The target is molybdenum cofactor guanylyltransferase from Rhodobacterales. The site considered here combines a β-strand with neighbouring loops and helices, and the binder is a 119-residue nanobody.

Target sequence: MTAPWVMILAGGGSRRMGGTDKALLPLAGHPLIAHVRDRIEPQAGAVAVNTNTLGGLAGIDLPCHPDTLPDRPGPLAGILTAIRWARELGDQPFVITVPADAPFLPGDLIPRLMLAADDPAHHAALAASGGRLHPVCGLWPTALADDLDRAIRGGTRRVTDWTTAIDARTANFPATDPDPFYNVNTPEDLTRAAAYLDGTT

Starting nanobody: QVQLAETGGGLVQPGGARTLSCAASESISSFNILGWYRQAPGKPRELVAEINTEGTTKYGDSLKGRFTISRDNAANTVNLQMNNLAPEDTALYYCNAKRITTRVSLSYWGQGTQVTVSS

The predicted pose of the binder on its target:
């Protein structure tokens, strides 16, 4: 039995912080995505990155994949790319996605998602903490590729609209300080994340 | 089908030393990265050390220069020398090998070998 495949979702398409790809912003001297990689690699059998950045993410030692459905950008396109990648290259019955901007992901994320799915080849699961869903952090049966393609082409854009339609299950995690699913979206978030790593405020 | 087999675990007194060895079913030169991870009870698996094909090493933050990874191409093994062991080093130690292509970074894992440092 092999550990699951994981795709890190870095492909939002737009820069929000100083003209730099957010995944490459330094946090405590290392790219933001490198913190995510270091939390995920010990749990994974394979890793790649979803990004639409031309030429990939230079200086990161992970393979990069652009959206397989590039004319409909958004987080569901990234999940579809992960599903196709894991099915076509690895013949995997399911795949894990995680966001590139969550540097504190739990070390037991993947086992907890699998437990919540119960039957991960047929049931999706997504992470939650403190009553809040983290929809791009989830487990996806690869058999859902055509369903997801149809949903995107039919105009579905929000991950939670799709996960509600497929009756996705929820893996509940403790809400700690910092929250394990804390993500970096603004310069204030980056400053706060750095303070957490430093242990000062 | 890649198989990794760890040896060298067991009971060690505080301050003691141990060498762990990992034998691979394929040439170790066929992997881009070889490494050691560990998992203490109730804790997530964490990096201990890794070494690439060029001999560049990376170590986990908490090890304070006490551990050394090396590769032995003639024996087809990757080894972890552990010195000045403390009860906090008690864990299941896993060999890891990575094969990196343009499309996927694949990880292969051993079954692990237990190192127990008496308190």
């Amino acid at each position: 039995m092999t550990a699951p495949w994981v795709m890190i979702l870095a492909g939002g398409g737009s820069r929000r912080m100083g003209g730099t790809d957010k995944a490459l912003l330094p946090l405590a001297g290392h790219p933001l995505i490198a913190h995510v990689r270091d939390r995920i690699e010990p749990q994974a059998g394979a890793v790649a990155v979803n990004t639409n950045t031309l030429g990939g993410l230079a200086g990161i030692d992970l393979p990069c994949h652009p959206d397989t459905l590039p004319d409909r950008p958004g987080p569901l396109a990234g999940i579809l790319t992960a599903i196709r990648w894991a099915r076509e290259l690895g013949d995997q019955p399911f795949v894990i996605t995680v966001p590139a901007d969550a540097p504190f992901l739990p070390g037991d994320l993947i086992p907890r998602l699998m437990l919540a799915a119960d039957d991960p080849a047929h049931h999706a699961a997504l992470a939650a903490s403190g009553g809040r869903l983290h929809p791009v952090c989830g487990l996806w049966p690869t058999a859902l590729a055509d369903d997801l393609d149809r949903a995107i082409r039919g105009g579905t854009r929000r991950v939670t609209d799709w996960t509600t339609a497929i009756d996705a299950r929820t893996a509940n995690f403790p809400a700690t300080d910092p929250d394990p699913f804390y993500n970096v979206n603004t310069p204030e978030d980056l400053t706060r994340a750095a303070a957490y790593l430093d242990g000062t405020t | 089908q890649v198989q990794l087999a760890e040896t060298g675990g067991g009971l060690v007194q505080p301050g003691g030393a141990r060498t762990l060895s990992c034998a691979a079913s394929e040439s170790i030169s066929s992997f881009n990265i070889l490494g050691w991870y560990r998992q203490a009870p109730g804790k997530p698996r964490e990096l201990v050390a890794e070494i690439n094909t060029e001999g560049t090493t990376k170590y986990g933050d908490s090890l304070k220069g006490r551990f050394t990874i090396s590769r032995d191409n003639a024996a087809n093994t990757v080894n972890l020398q552990m010195n000045n062991l403390a009860p906090e080093d008690t864990a299941l130690y896993y060999c890891n090998a990575k094969r990196i292509t343009t499309r996927v970074s694949l990880s292969y894992w051993g079954q692990g070998t237990q190192v127990t440092v008496s308190s």

Residues are numbered sequentially along each chain, not by an antibody scheme. On the target, A44 and G45 lead into the strand formed by A46, V47 and A48. Nearby lie a helical stretch bearing R37, D38, E41 and P42, a loop running from D61 to H65, and the hydrophobic side chains of W5, W85 and L89.

All structures and binding effects here come from computation, with nothing measured at the bench. Each design changes the best sequence so far, called the incumbent, and is compared with it.

## Design 1: S105D

In the nanobody's CDR3, S105 forms a backbone-to-backbone hydrogen bond with target V47. Aspartate here is predicted to weaken binding greatly. The variant cannot be placed reliably on the target, so its contacts are unknown. Plausibly, a charged group is costly to strip of water where the two backbones meet.

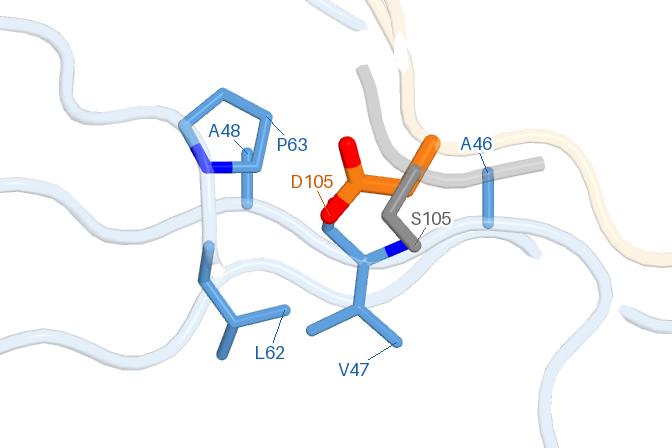
S105D laid onto the earlier design's pose, with the old side chain gray, the new one orange and target A46, V47, A48, L62 and P63 blue. Throughout, dashed lines are the polar contacts of just the one model drawn; some don't hold up in repeat predictions, and the text doesn't count them.

## Design 2: R103W

R103 in CDR3 hydrogen-bonds through its backbone to target H65 and W85 and rests against L89. Replacing it with tryptophan is predicted to weaken binding. Those contacts survive, the new residue also packs against H65, and binder I100 reaches target D61, but binder L106 leaves target W5. Accommodating the rigid ring may shift the loop unfavorably.

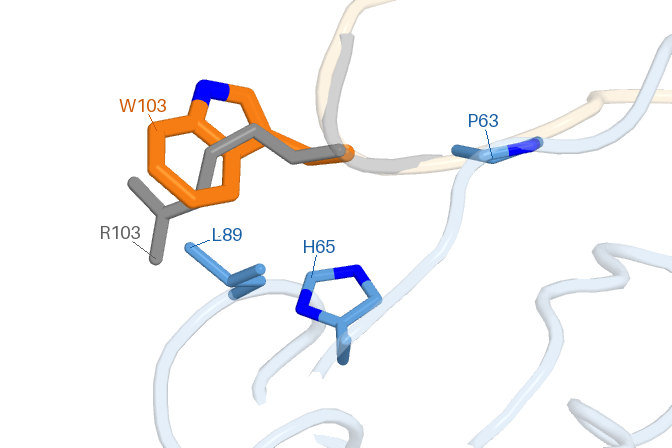
R103W beside target P63, H65 and L89.

## Design 3: L106I

L106 in CDR3 lies against target W5. Its isomer isoleucine is predicted to weaken binding. The new residue misses W5 and only grazes target G45 and A46. Since size and hydrophobicity hardly change, branching next to the backbone may be what suits this position poorly.

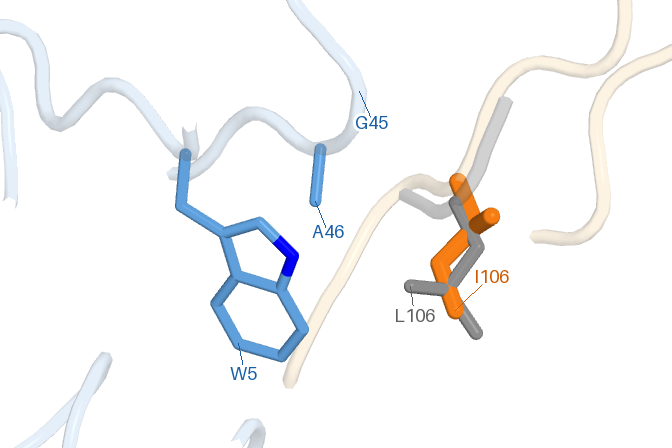
L106I with target W5, G45 and A46.

## Design 4: I100L

I100 in CDR3 makes only glancing contact with target D61. With leucine in its place, binding is predicted to weaken sharply. Leucine nevertheless packs against target D61, L62 and P63, and binder E50 gains a salt bridge to target R37, while binder L106 loses target W5. These contacts do not explain so large a setback.

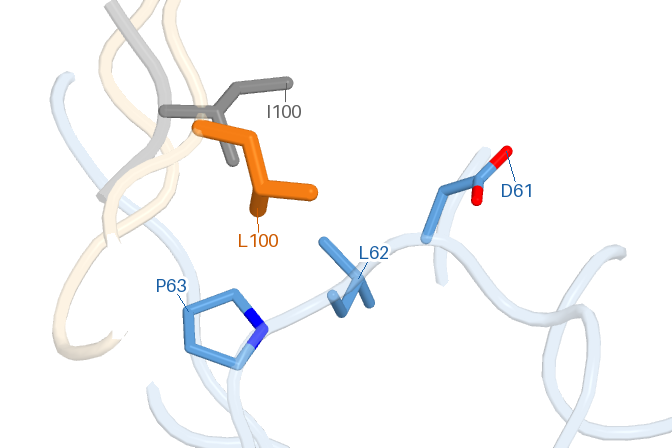
I100L beside target D61, L62 and P63.

## Design 5: R103T

Threonine replaces binder R103, which touches target L89 and bonds through its backbone to H65 and W85. The substitution is predicted to strengthen binding, and this design becomes the incumbent.

Threonine keeps the local contacts while others rearrange. Binder I33 meets target D61, binder L47 meets target D38, and binder E50 forms a salt bridge with target R37. Binder P44 and L106 leave target G107 and W5, respectively, and binder S107 loses its backbone bond to target G45. The benefit may come from how the whole nanobody settles on the site.

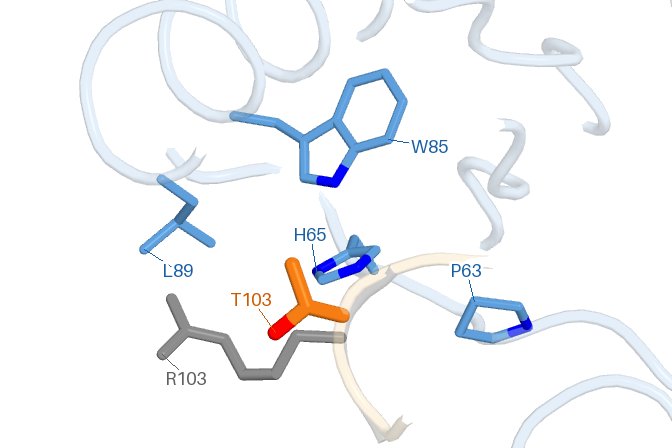
R103T with target P63, H65, W85 and L89.

## Design 6: T103L

Binder T103, with its backbone bonds to target H65 and W85 and its contact with L89, now becomes leucine. This is predicted to weaken binding, so threonine stays. Leucine adds packing against H65, and binder S107 regains its bond to target G45, but the newly acquired contacts of binder I33, L47 and E50 disappear. Again, effects away from the substituted residue may matter most.

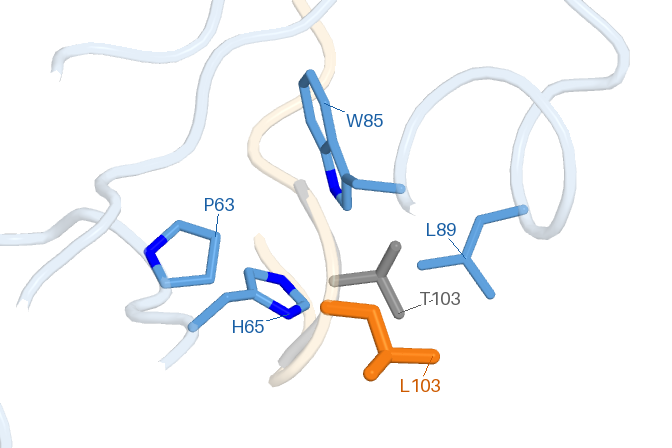
T103L among target P63, H65, W85 and L89.

## Design 7: T102P

T102 in CDR3 only brushes target P63 and H65. Proline leaves predicted binding about the same and is not adopted. It makes the same faint contacts, suggesting that the loop tolerates its ring and that the threonine hydroxyl contributes little.

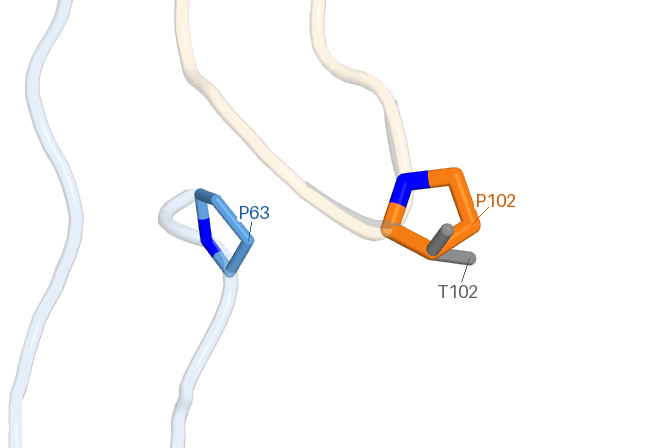
T102P near target P63.

## Design 8: I33Q

I33 in CDR1 rests against target D61. Changing it to glutamine has no appreciable effect on predicted binding, and the incumbent stands. A hydrogen bond to D61 replaces the packing. The exchange may be roughly even because polar groups must give up bonds to water in order to pair.

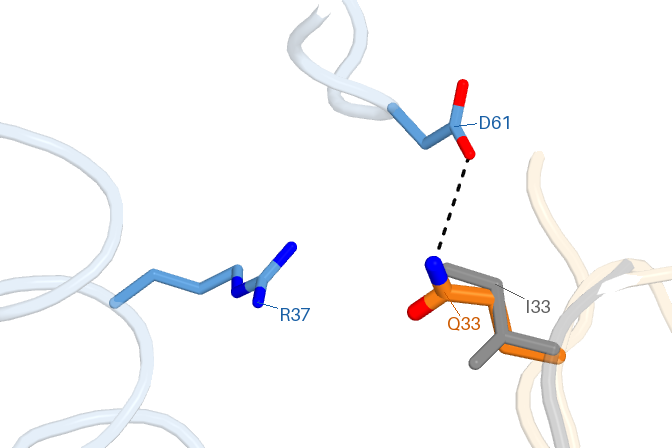
I33Q with target R37 and D61.

## Design 9: S107L

S107 in CDR3 is in light contact with target E41 and G45. Leucine is predicted to strengthen binding and is carried forward alongside R103T.

It packs against target E41, A44, G45 and A46 and restores the backbone bond to G45. Binder R45 and W109 gain hydrogen bonds to the target backbone at P42 and A44, respectively, and binder T103 meets target H65, although binder I33, L47 and E50 lose their contacts. Leucine probably fills space that serine leaves open, covering the target's small residues and steadying the adjacent backbone bonds.

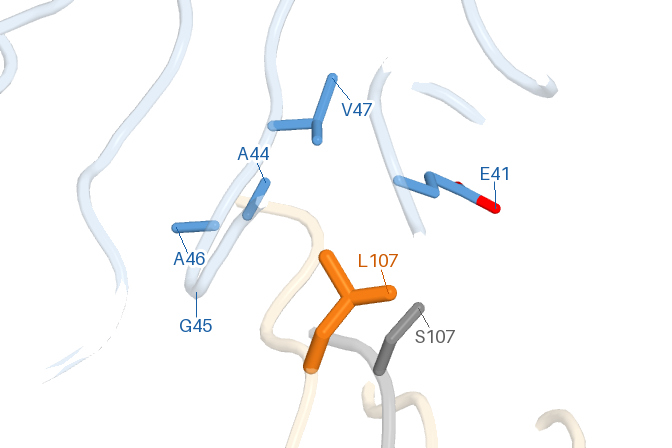
S107L with target E41, A44, G45, A46 and V47.

## Design 10: V104P

V104 in CDR3 sits against target W5 and W85. Proline at this position is predicted to weaken binding severely. It retains both tryptophan contacts and adds target A46, while binder K98 comes close to the likewise positive target R37. That repulsion may contribute. Proline also lacks an amide hydrogen and restricts the backbone, which could strain the segment that pairs with the target strand.

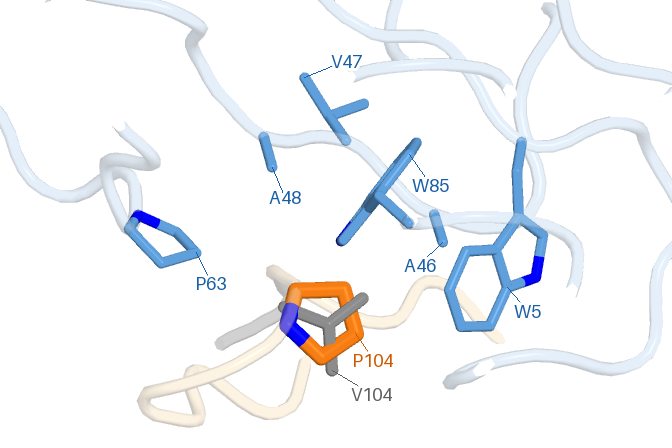
V104P among target W5, A46, V47, A48, P63 and W85.

## Design 11: I33Y

In the incumbent, binder I33 has no persistent contact with the target. Substituting tyrosine is predicted to strengthen binding, making I33Y+R103T+S107L the incumbent. Tyrosine hydrogen-bonds to target D61. Glutamine did so without benefit, so the bond alone is an incomplete explanation. The rigid ring may present its donor at less cost in flexibility, and here there is no isoleucine packing to sacrifice.

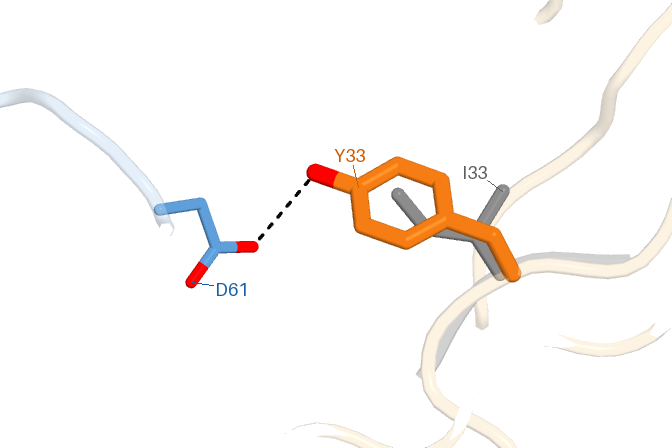
I33Y beside target D61.

## Design 12: L106Q

Binder L106 now only skims target W5, G45 and A46. Predicted binding is essentially unchanged with glutamine, and leucine is retained. Glutamine hydrogen-bonds to the backbone of G45, but binder V104 loses target W85 and binder L107 loses target A46. The gain and losses may cancel.

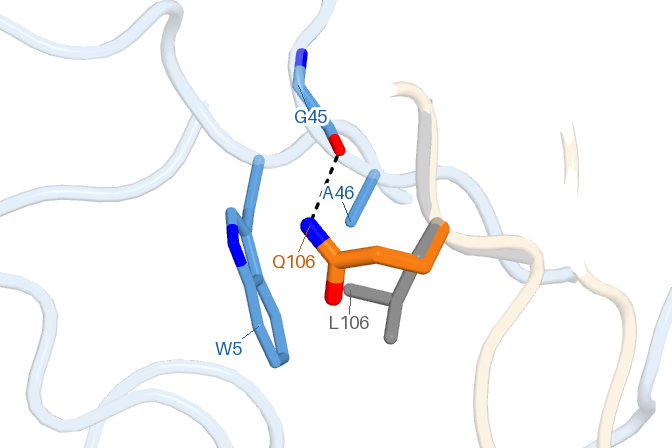
L106Q near target W5, G45 and A46.

## Design 13: L107R

Binder L107 covers target E41, A44, G45 and A46 and shares a backbone bond with G45. Arginine is predicted to weaken binding by a wide margin. It forms a salt bridge with E41, bonds to that residue's backbone and keeps the G45 bond, yet no longer packs against either alanine. The charge pair apparently cannot repay the lost nonpolar fit and the cost of drawing arginine out of water.

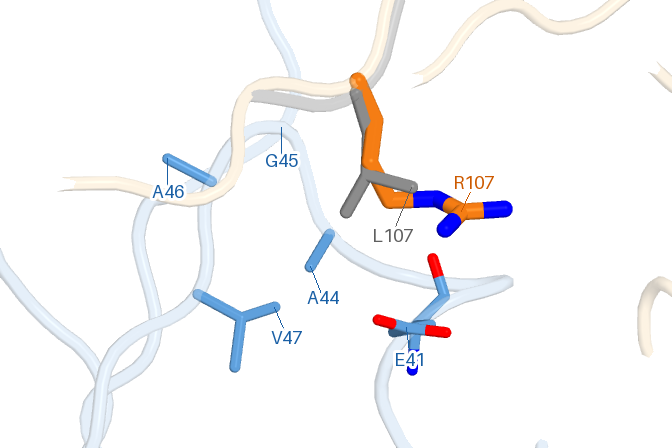
L107R beside target E41, A44, G45, A46 and V47.

## Design 14: T103R

Binder T103 touches target H65 and L89, with backbone bonds to H65 and W85. Restoring the original arginine makes little difference to predicted binding, so threonine remains. Arginine reproduces these contacts, while binder V104 loses one with target A46. Threonine's earlier advantage thus seems to depend on context, fading once binder Y33 and L107 are present.

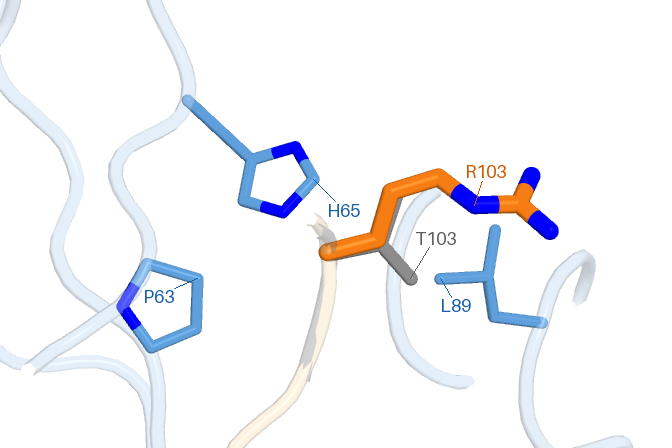
T103R with target P63, H65 and L89.

## Design 15: T103V

Valine puts a methyl group in place of the hydroxyl of binder T103, the residue engaging target H65, W85 and L89. Binding is predicted to hold steady, and the incumbent is kept. The backbone bonds and packing persist, which suggests that the hydroxyl is dispensable.

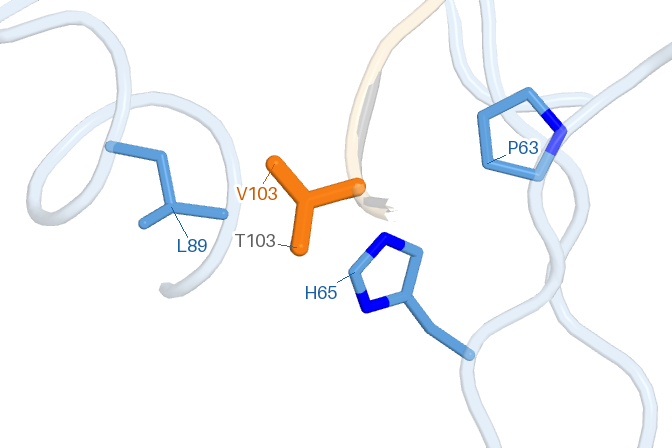
T103V near target P63, H65 and L89.

## Design 16: L106A

Binder L106, in marginal contact with target W5, G45 and A46, is shortened to alanine. The change is predicted to be about neutral for binding and is not carried forward. Alanine still grazes G45 and A46, and binder V104 loses its packing against A46. Leucine's bulk appears to contribute little in this incumbent.

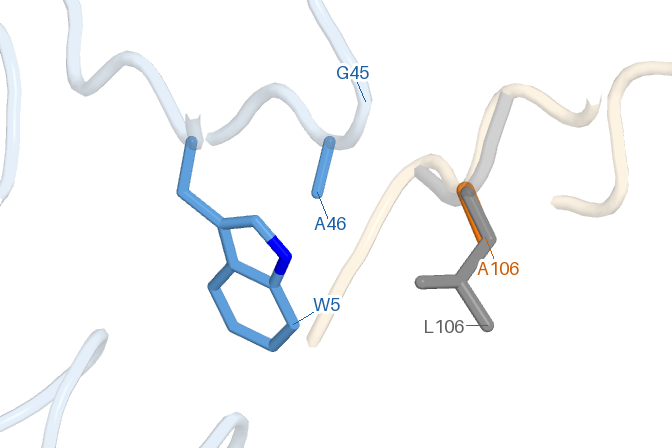
L106A beside target W5, G45 and A46.

## Design 17: L107S

Binder L107, lying across target E41, A44, G45 and A46, returns to serine. The reversion is predicted to weaken binding. Serine keeps only the packing and backbone bond with G45, while binder K98 gains packing against target E41. Because the backbone bond survives, leucine's advantage probably lies in its side chain.

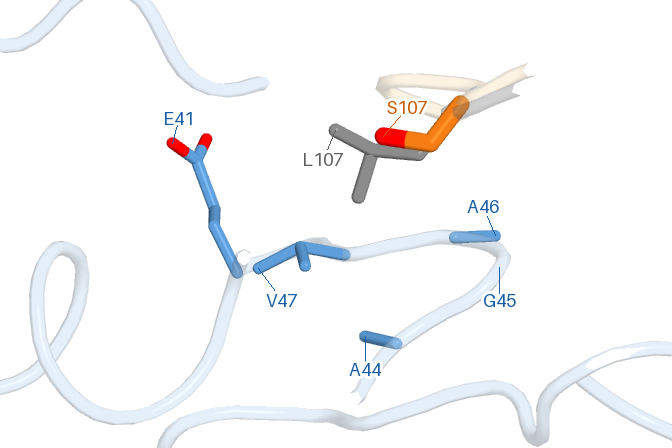
L107S with target E41, A44, G45, A46 and V47.

## Design 18: L107F

Phenylalanine replaces binder L107 over the same target patch of E41, A44, G45 and A46. Binding is predicted to weaken, and leucine stays. The new residue keeps the G45 backbone bond but trades contact with target A46 for V47, and binder L106 regains target W5. Hydrophobicity alone seems insufficient, as a flat ring may fit this surface less well than a branched chain.

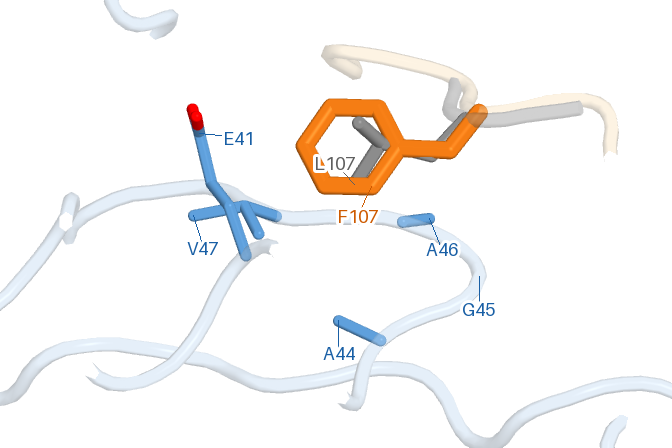
L107F among target E41, A44, G45, A46 and V47.

## The resulting nanobody

The best design overall is I33Y+R103T+S107L, which is predicted to bind far more strongly than the starting nanobody and has a confidently modelled interface.

Final sequence: QVQLAETGGGLVQPGGARTLSCAASESISSFNYLGWYRQAPGKPRELVAEINTEGTTKYGDSLKGRFTISRDNAANTVNLQMNNLAPEDTALYYCNAKRITTTVSLLYWGQGTQVTVSS

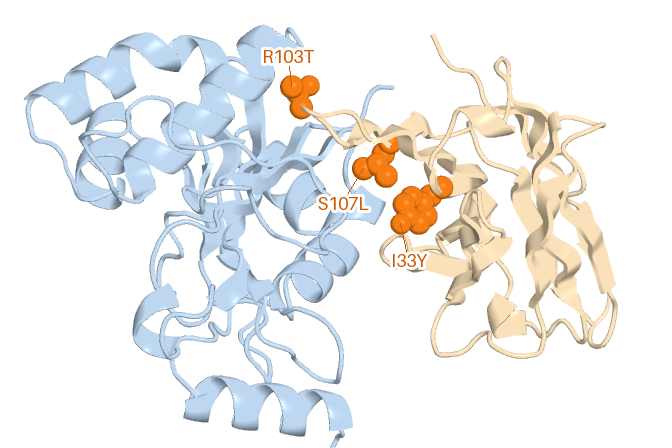
The whole final complex, with the target pale blue, the binder pale orange and the side chains changed by I33Y+R103T+S107L as orange spheres.

## What the target asks of a binder

The predictions favor a CDR3 anchored through its backbone, with binder position 103 bonding to target H65 and W85, position 105 to V47, and position 107 to G45. Within this stretch, binder V104 supplies nonpolar contact with target W5, A46 and W85. The nanobody's framework residues Y37, R45 and W109 gather around target P42, and its K58 and K98 form salt bridges with target D38 and E41, respectively, though no substitution probes these five positions.

The clearest side-chain preference is for leucine at binder position 107, where small polar, charged and aromatic alternatives all fare worse. Position 33 favors tyrosine, which reaches target D61 with a hydrogen bond. At 103, threonine, valine and arginine are comparable in the final background, whereas tryptophan and leucine lose ground in earlier ones. Position 102 accepts proline, and 106 accepts alanine or glutamine.

The predictions argue against aspartate at 105, proline at 104 and arginine at 107, and also against the seemingly conservative I100L and L106I. Added packing or a new salt bridge does not by itself improve predicted binding. The modelled site favors side chains that fit its shape while leaving the paired backbones undisturbed.